The target was the cysteine methyltransferase from Herpetosiphon.

Target sequence: MQQLTVEQVATPIGDVVIISSPQGVVYLDFGDNQARCQRLLSQRYGSFELIPTAQSDLSAAVAHYFAGDLAALDPIKVDLAGSEFQRKVWLSLREIGVGQTMSYGQLAAKVGTPSAARAIGMTNGLNPISLVLPCHRVIGANKSLTGYAGGLERKRWLLRHEGAQFKDLPKQTSFELV

Starting minibinder sequence: SIEEKIEIYEDKNGNQTLAVIFNFKVKGKKYRLTIMYFFEGKITEEDIEIYGEEAFKELEAIIKKLN

A model of the two together, with the target as the first chain:
Amino acid sequence: MQQLTVEQVATPIGDVVIISSPQGVVYLDFGDNQARCQRLLSQRYGSFELIPTAQSDLSAAVAHYFAGDLAALDPIKVDLAGSEFQRKVWLSLREIGVGQTMSYGQLAAKVGTPSAARAIGMTNGLNPISLVLPCHRVIGANKSLTGYAGGLERKRWLLRHEGAQFKDLPKQTSFELV
Amino acid sequence: SIEEKIEIYEDKNGNQTLAVIFNFKVKGKKYRLTIMYFFEGKITEEDIEIYGEEAFKELEAIIKKLN
């Protein structure tokens, strides 16, 4: 049975849960994604136990990031599992700087699989360590917002917080009495 | 009840459009809500899931107003 520590920190867009092994952060996400947390950790560890701890330098770093210290997450160590492709994608996310974005196609090319934009999207959806591995910075080729496990409102907020340029996906609504 | 239909269209340049179509009734009247999202390039399964949920939230807001 794997023992992992858990801590929680309030942010303007919801509480963040941080789960760690002795080697580093294994999971970071918003607290309203408990089913996702259980699924990802069970897939990696089978059985595990979450041991509550006092807030640490990890919680402080998250708080500093939300307070405007946009580089505060850079020194956080991560402890990743997953396939070779998944790890390559997730680690490449950290090379997208604050205030910058990358398209799915650009990320696919960066990781050596230029035709694999769908696989990039699926892999981003499985990102176990939100914010620190900044999948919110991956958007459409025309800078349009696309999916995010924490929701489009949180993605919009994070990109605005970071000063990134993006736009909502063009849409057209028709509503009629039939 | 609410009937949901997903349609995907593609133009000559390979750009796709996701159409989320709801047919529903409120107080005996029949309505159709269509929300079209205009992508540059191909739509992924993740896109359908996320924008399907966004479209459904718009539907819920409209139903609330009609009640």
């Amino acid at each position: 049975m794997q023992q992992l520590t858990v801590e929680q920190v309030a942010t303007p867009i919801g509480d963040v849960v941080i789960i760690s092994s002795p080697q580093g952060v294994v999971y970071l996400d918003f607290g309203d994604n408990q089913a996702r947390c259980q699924r990802l950790l069970s897939q990696r560890y089978g059985s595990f136990e979450l041991i509550p701890t006092a807030q640490s330098d990890l919680s402080a770093a998250v708080a500093h990031y939300f307070a405007g210290d946009l580089a505060a997450l850079d020194p956080i160590k991560v402890d990743l599992a997953g396939s070779e492709f998944q790890r390559k994608v997730w680690l490449s996310l950290r090379e997208i700087g604050v205030g910058q974005t990358m398209s799915y196609g650009q990320l696919a090319a960066k990781v050596g699989t230029p035709s694999a934009a769908r696989a990039i999207g699926m892999t981003n959806g499985l990102n176990p360590i939100s914010l620190v591995l900044p999948c919110h910075r991956v958007i459409g080729a025309n800078k349009s917002l696309t999916g995010y496990a924490g929701g489009l409102e949180r993605k919009r907020w994070l990109l605005r917080h970071e000063g990134a340029q993006f736009k909502d996906l063009p849409k057209q609504t028709s509503f009629e009495l039939v | 009840s609410i009937e949901e239909k997903i349609e995907i269209y593609e133009d000559k340049n390979g750009n796709q459009t996701l159409a989320v179509i709801f047919n529903f009734k409120v107080k005996g009247k029949k309505y159709r809500l269509t929300i079209m999202y205009f992508f540059e390039g191909k739509i992924t399964e993740e896109d359908i899931e996320i924008y399907g949920e966004e479209a459904f939230k718009e539907l819920e807001a409209i139903i609330k107003k009609l009640n």

Every structure and every effect on binding described here was predicted by computation rather than measured.

The first variant was F38->I + E58->R. Binder F38, on the third strand, made a backbone hydrogen bond with target P170 and lay against P170, K171 and Q172, while E58, on the binder's helix, formed a salt bridge with target K171. The variant ranked far lower than its parent, the starting design, and could not be placed reliably on the target. Arginine probably repelled the lysine, and isoleucine lacks a broad aromatic face; either could have been responsible.

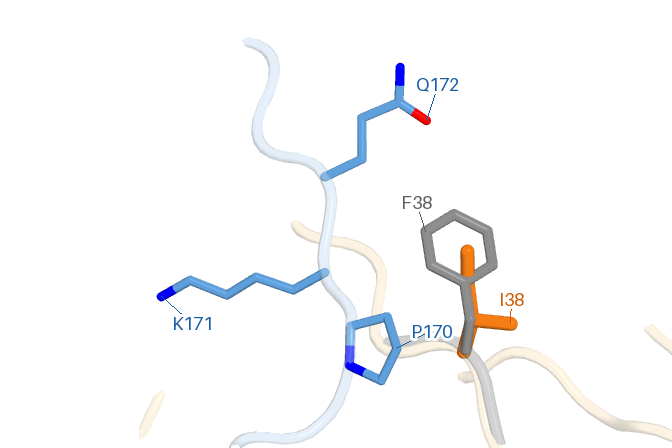
F38->I laid onto the parent's pose beside target P170, K171 and Q172, with the old side chain gray, the new one orange and target residues blue. In every panel, a dashed line is a polar contact in that particular model; the text counts only contacts that most of the models share.

Next came K30->E + F38->Y, changing the same ring and binder K30, whose backbone paired with target V178. The modelled interface was about as good as before, so the parent stayed. E30 kept the pairing, which uses only main-chain atoms. Y38 preserved the ring's contacts and added a hydrogen bond to target Q172, a reminder that an extra bond need not bring a net gain.

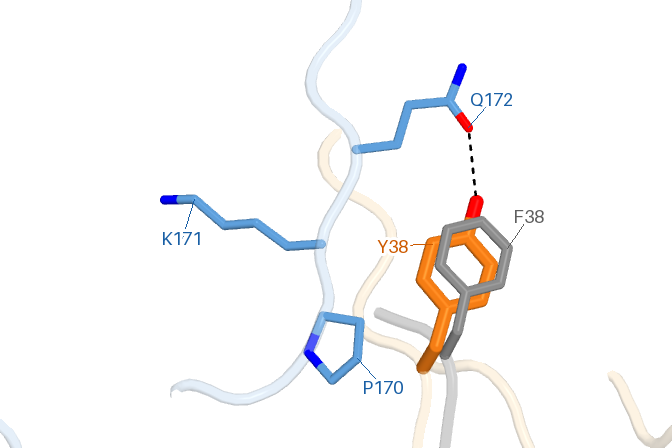
F38->Y beside target P170, K171 and Q172.

In R32->K + Y37->W, the binder's arginine had held target E176 by both backbone pairing and a salt bridge, and touched V178; its tyrosine had rested against target L169 and K171. The variant came out level with the parent and was not kept. K32 retained only the backbone bond, while W37 covered the same residues as tyrosine. Packing elsewhere was both gained and lost, so the salt bridge was either dispensable or compensated.

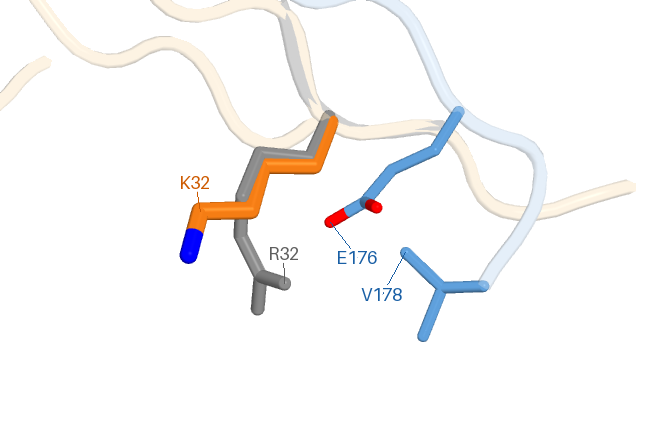
R32->K near target E176 and V178, with the parent laid onto the new pose.

T34->P + Y37->F changed that tyrosine again, along with binder T34, whose backbone bonded to target S174. The pair was computed to be unfavorable, and no dependable binding arrangement emerged. Proline was the likelier culprit, since it has no amide hydrogen to donate and fits poorly within a paired strand, though the loss of the Y37 hydroxyl was not tested alone.

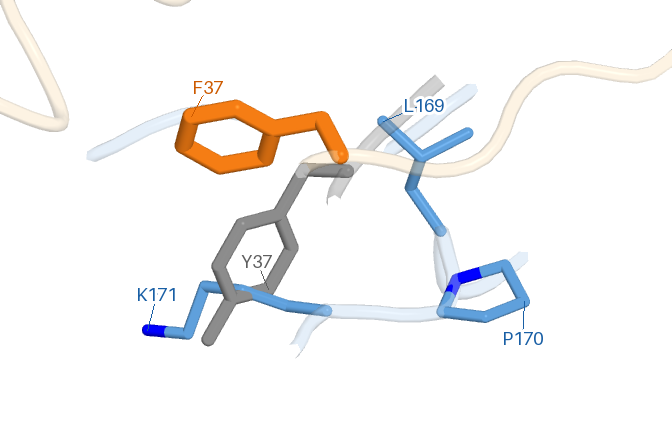
Y37->F beside target L169, P170 and K171.

R32->E + F38->G replaced the binder's salt-bridge partner for target E176 and the ring lying along target P170 to Q172. This variant came out behind in the prediction, with its position on the target uncertain. Glutamate would have faced a like charge, while glycine removed the ring and probably loosened the strand.

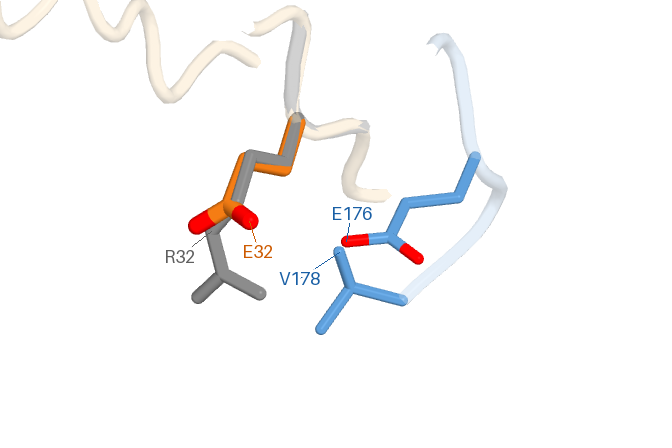
R32->E laid onto the parent's pose near target E176 and V178.

M36->K + K42->W altered binder M36, which paired through its backbone with target Q172, and K42, a loop residue with no steady target contact. The modelled interface improved, and this variant became the parent. K36 kept the backbone bond, and W42 settled against target A117 and R118. Elsewhere, binder E40 bonded to the backbone of target N142, binder E46 met target G147, and binder E58 bonded to target T173. An indole ring lies well against arginine, making the new loop contact a plausible cause, although the two substitutions were not separated.

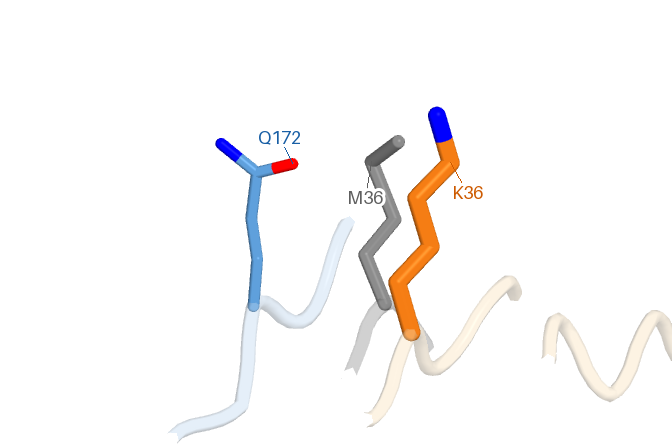
M36->K beside target Q172.

R32->I + Y51->W involved the arginine facing target E176 and a tyrosine on the binder's helix, which hydrogen-bonded to the backbone of target L145 and leaned on L152 and L169. The variant ranked lower. I32 kept its backbone bond and V178 contact but could form no salt bridge; W51 kept the leucine contacts but lost the hydrogen bond. Binder E46 also let go of target G147, Y148 and A149, suggesting that the bulkier ring may have nudged the helix away from this loop.

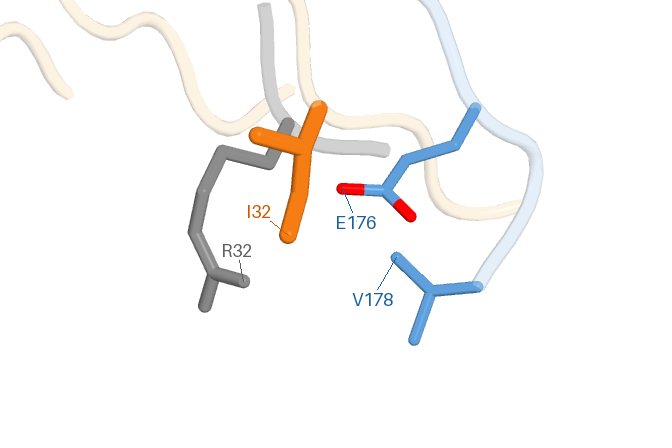
R32->I beside target E176 and V178.

R32->K + W42->K revisited that arginine and restored lysine where the binder's tryptophan touched target A117 and R118. Together they were expected to hurt binding. K32 again kept only its backbone bond, K42 found no lasting partner, and binder E40 and E46 lost contacts with the target's loops. Because R32->K had been tolerated in an earlier pair, the result pointed toward W42 as useful, without proving it.

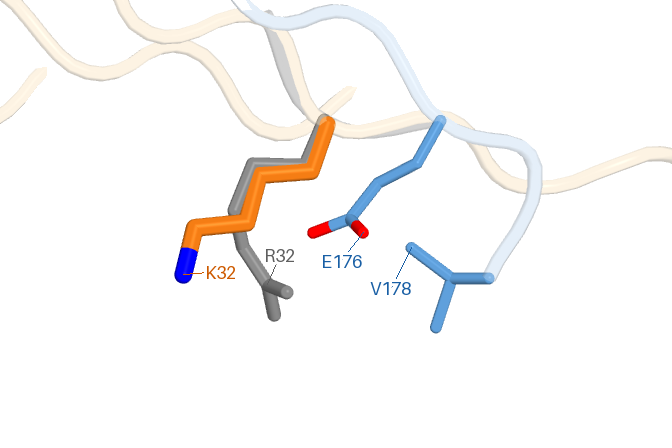
R32->K beside target E176 and V178, with the parent overlaid on the variant's pose.

With L33->M + Y51->E, the binder exchanged a leucine resting on target F175 and the tyrosine that reached target L145, L152 and L169. The modelled interface deteriorated sharply, leaving no trustworthy picture of the complex. Leucine to methionine is usually mild, so suspicion fell on glutamate, which would have put a charge between hydrophobic leucines.

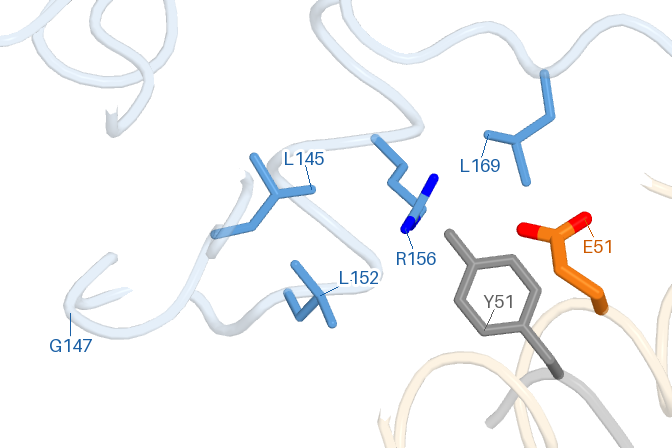
Y51->E among target L145, G147, L152, R156 and L169.

N13->F + I50->T combined a binder loop position lacking steady target contact with a helix residue that lay against target G147 and L152. The variant ranked far higher and became the parent. F13 made no steady contact either, whereas T50 kept both neighbors and added a hydrogen bond to the backbone of target Y148. Threonine offers a methyl group for packing and a hydroxyl for exposed backbone, a good match for this mixed surface. That was the likelier explanation, though an indirect contribution from F13 remained possible.

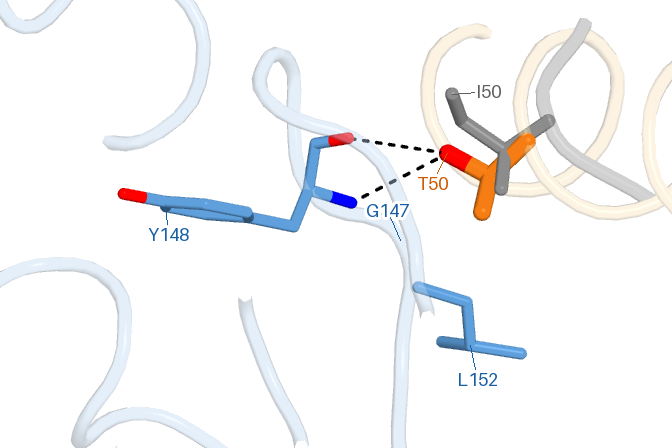
I50->T beside target G147, Y148 and L152.

T34->S + F38->T returned to the binder strand, at the residues paired with target S174 and P170. The combination was computed to be strongly unfavorable, and the binder had no well-defined placement. Both new residues can still make backbone bonds, so the cause may have been the missing ring at position 38, serine's weaker preference for strands, or both.

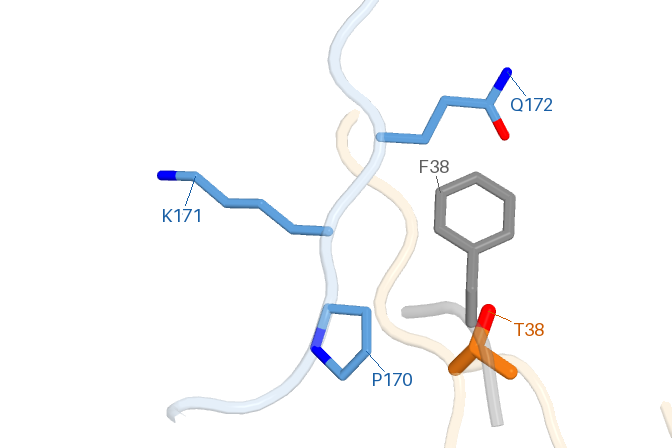
F38->T beside target P170, K171 and Q172.

D47->M + E58->W replaced two acidic residues on the binder's helix. In this parent, D47 hydrogen-bonded to the backbone of target G147, and E58 still bridged to target K171. The variant came out far behind, with a predicted complex too uncertain to read. Neither hydrophobic replacement could reproduce a carboxylate's interactions, which probably helped position the helix.

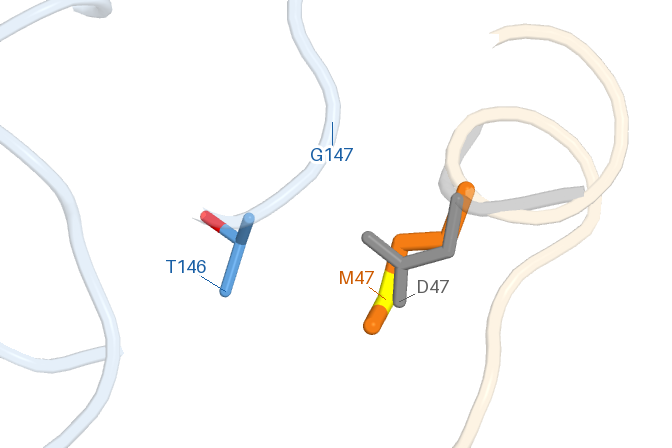
D47->M laid onto the parent's pose near target T146 and G147.

F22->Y + E53->K changed residues on the binder's second strand and helix, neither in steady contact with the target. The pair was expected to help binding and was carried forward. Neither new side chain engaged the target, although binder I35 now touched target K171. The contacts did not readily explain the gain; an effect on the binder's fold or overall charge was possible.

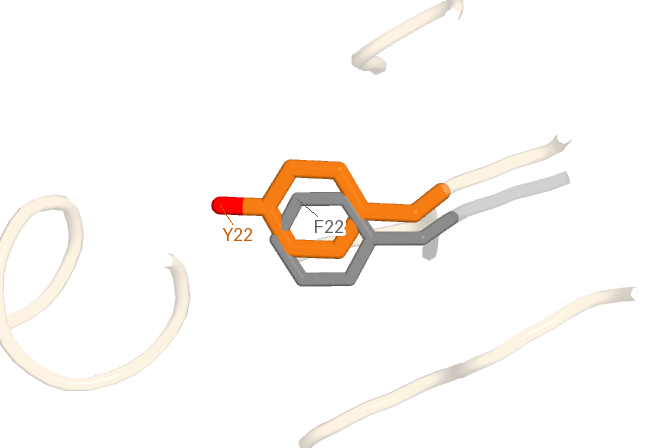
F22->Y, with no target residue near enough to be drawn.

In K30->V + E58->Y, the old binder residues supplied backbone pairing with target V178 and the salt bridge to target K171. The modelled interface deteriorated greatly. V30 only grazed V178, Y58 lay against target F175 instead of bridging to K171, and binder I35 lost K171 too. A hydrogen bond gained between binder E40 and target N142 did not compensate. The lost charge pair, a frayed strand end or both were likely to blame.

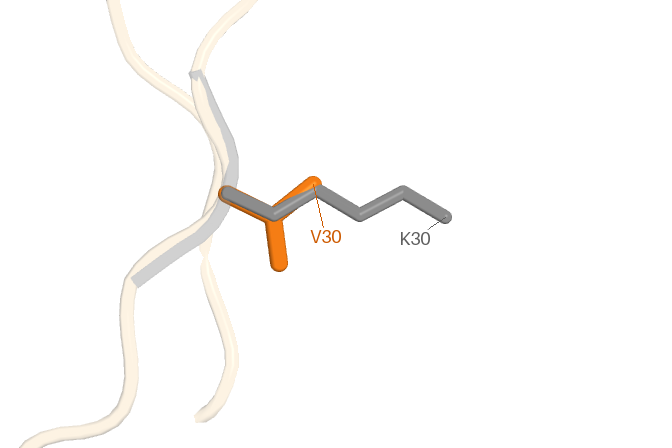
K30->V with the parent laid onto the new pose and no target residue near enough to be drawn.

T34->H + Y51->H put histidine at the binder positions that bonded to the backbones of target S174 and L145. This variant ranked far below the parent. H34 maintained its pairing, and H51 still touched target L152 and L169, but the L145 bond disappeared, as did the contact between binder I35 and target K171. Histidine was probably too short to stand in for the tyrosine hydroxyl. As with tryptophan, a ring alone seemed insufficient.

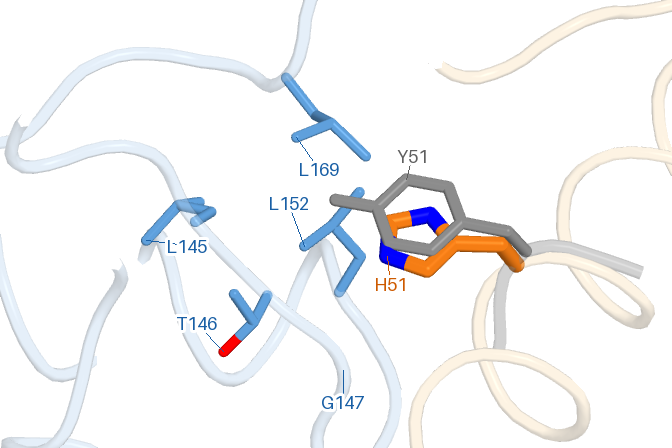
Y51->H among target L145, T146, G147, L152 and L169.

Y31->A + D47->E changed a binder ring spanning target F175 and L177, and the aspartate bonded to target G147. The prediction put it far behind. A31 reached only F175, and E47 touched target T146 in place of the backbone bond. New contacts from binder E58 to target T173 and binder L66 to target F175 did not make up the difference. Lost hydrophobic cover and an overlong acid were both plausible causes: conserving charge does not conserve geometry.

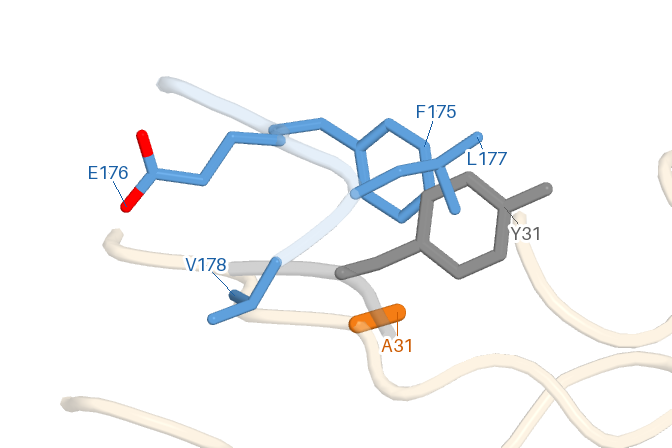
Y31->A beside target F175, E176, L177 and V178.

K30->W + Y31->F altered adjacent binder residues, one paired with target V178 and the other covering target F175 and L177. The ranking was essentially unchanged, and the parent was retained. Both new residues preserved those contacts, while binder L66 gained target F175 and binder I35 lost target K171. Position 31 apparently had little need for its hydroxyl.

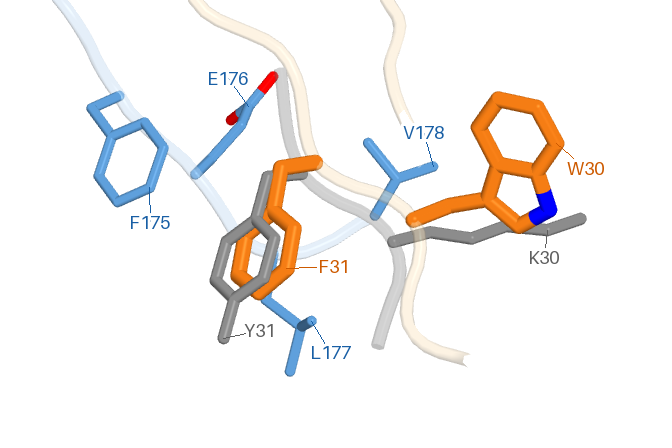
K30->W + Y31->F alongside target F175 to V178.

Y37->A + T50->N replaced the binder ring lying against target K171 and the threonine that touched target G147 and L152 and bonded to Y148. The pair was expected to hurt binding badly, and no reliable bound structure was obtained. Alanine would have left the lysine's hydrocarbon stem uncovered, while asparagine, though able to hydrogen-bond, lacks threonine's methyl group and shape. Their effects could not be separated.

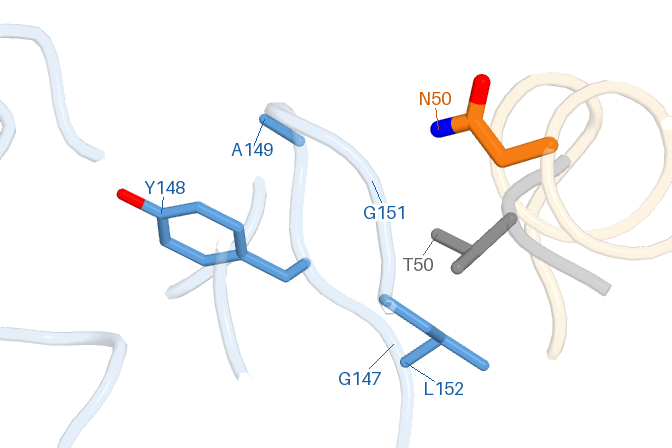
T50->N among target G147, Y148, A149, G151 and L152.

The best design overall carried N13->F + F22->Y + M36->K + K42->W + I50->T + E53->K. It ranked far higher than the starting design, and its interface was predicted with confidence.

Final sequence: SIEEKIEIYEDKFGNQTLAVIYNFKVKGKKYRLTIKYFFEGWITEEDIETYGKEAFKELEAIIKKLN

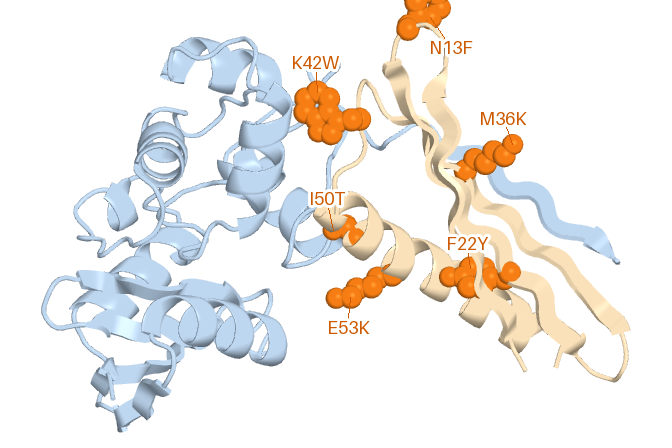
The final complex, with the target pale blue, the binder pale orange and side chains that differ from the start shown as orange spheres.

Taken together, the predictions favored a binder strand paired with the target's tail, P170 to V178, through the backbones of binder positions 30, 32, 34, 36 and 38. Side chains could vary at 30, 32 and 36, though not every replacement fared well. Aromatic rings were preferred along this strand: tyrosine or phenylalanine at 31 over target F175 and L177, tyrosine or tryptophan at 37 against target K171, and phenylalanine or tyrosine at 38 along target P170 to Q172.

The predictions also favored precisely sized polar groups on the binder's helix, with D47, T50 and Y51 bonding to the backbones of target G147, Y148 and L145, respectively, and the latter two also resting on target L152. An acidic binder residue at 58 suited target K171, and tryptophan at 42 appeared to extend the interface to target R118.

Since substitutions came in pairs, these assignments remained inferences. The changes to avoid, by the same predictions, were proline or glycine in the pairing strand, removal of its rings, loss of the negative charge at 58, and replacements at 47, 50 or 51 that looked chemically similar but altered the reach of a hydrogen-bonding group.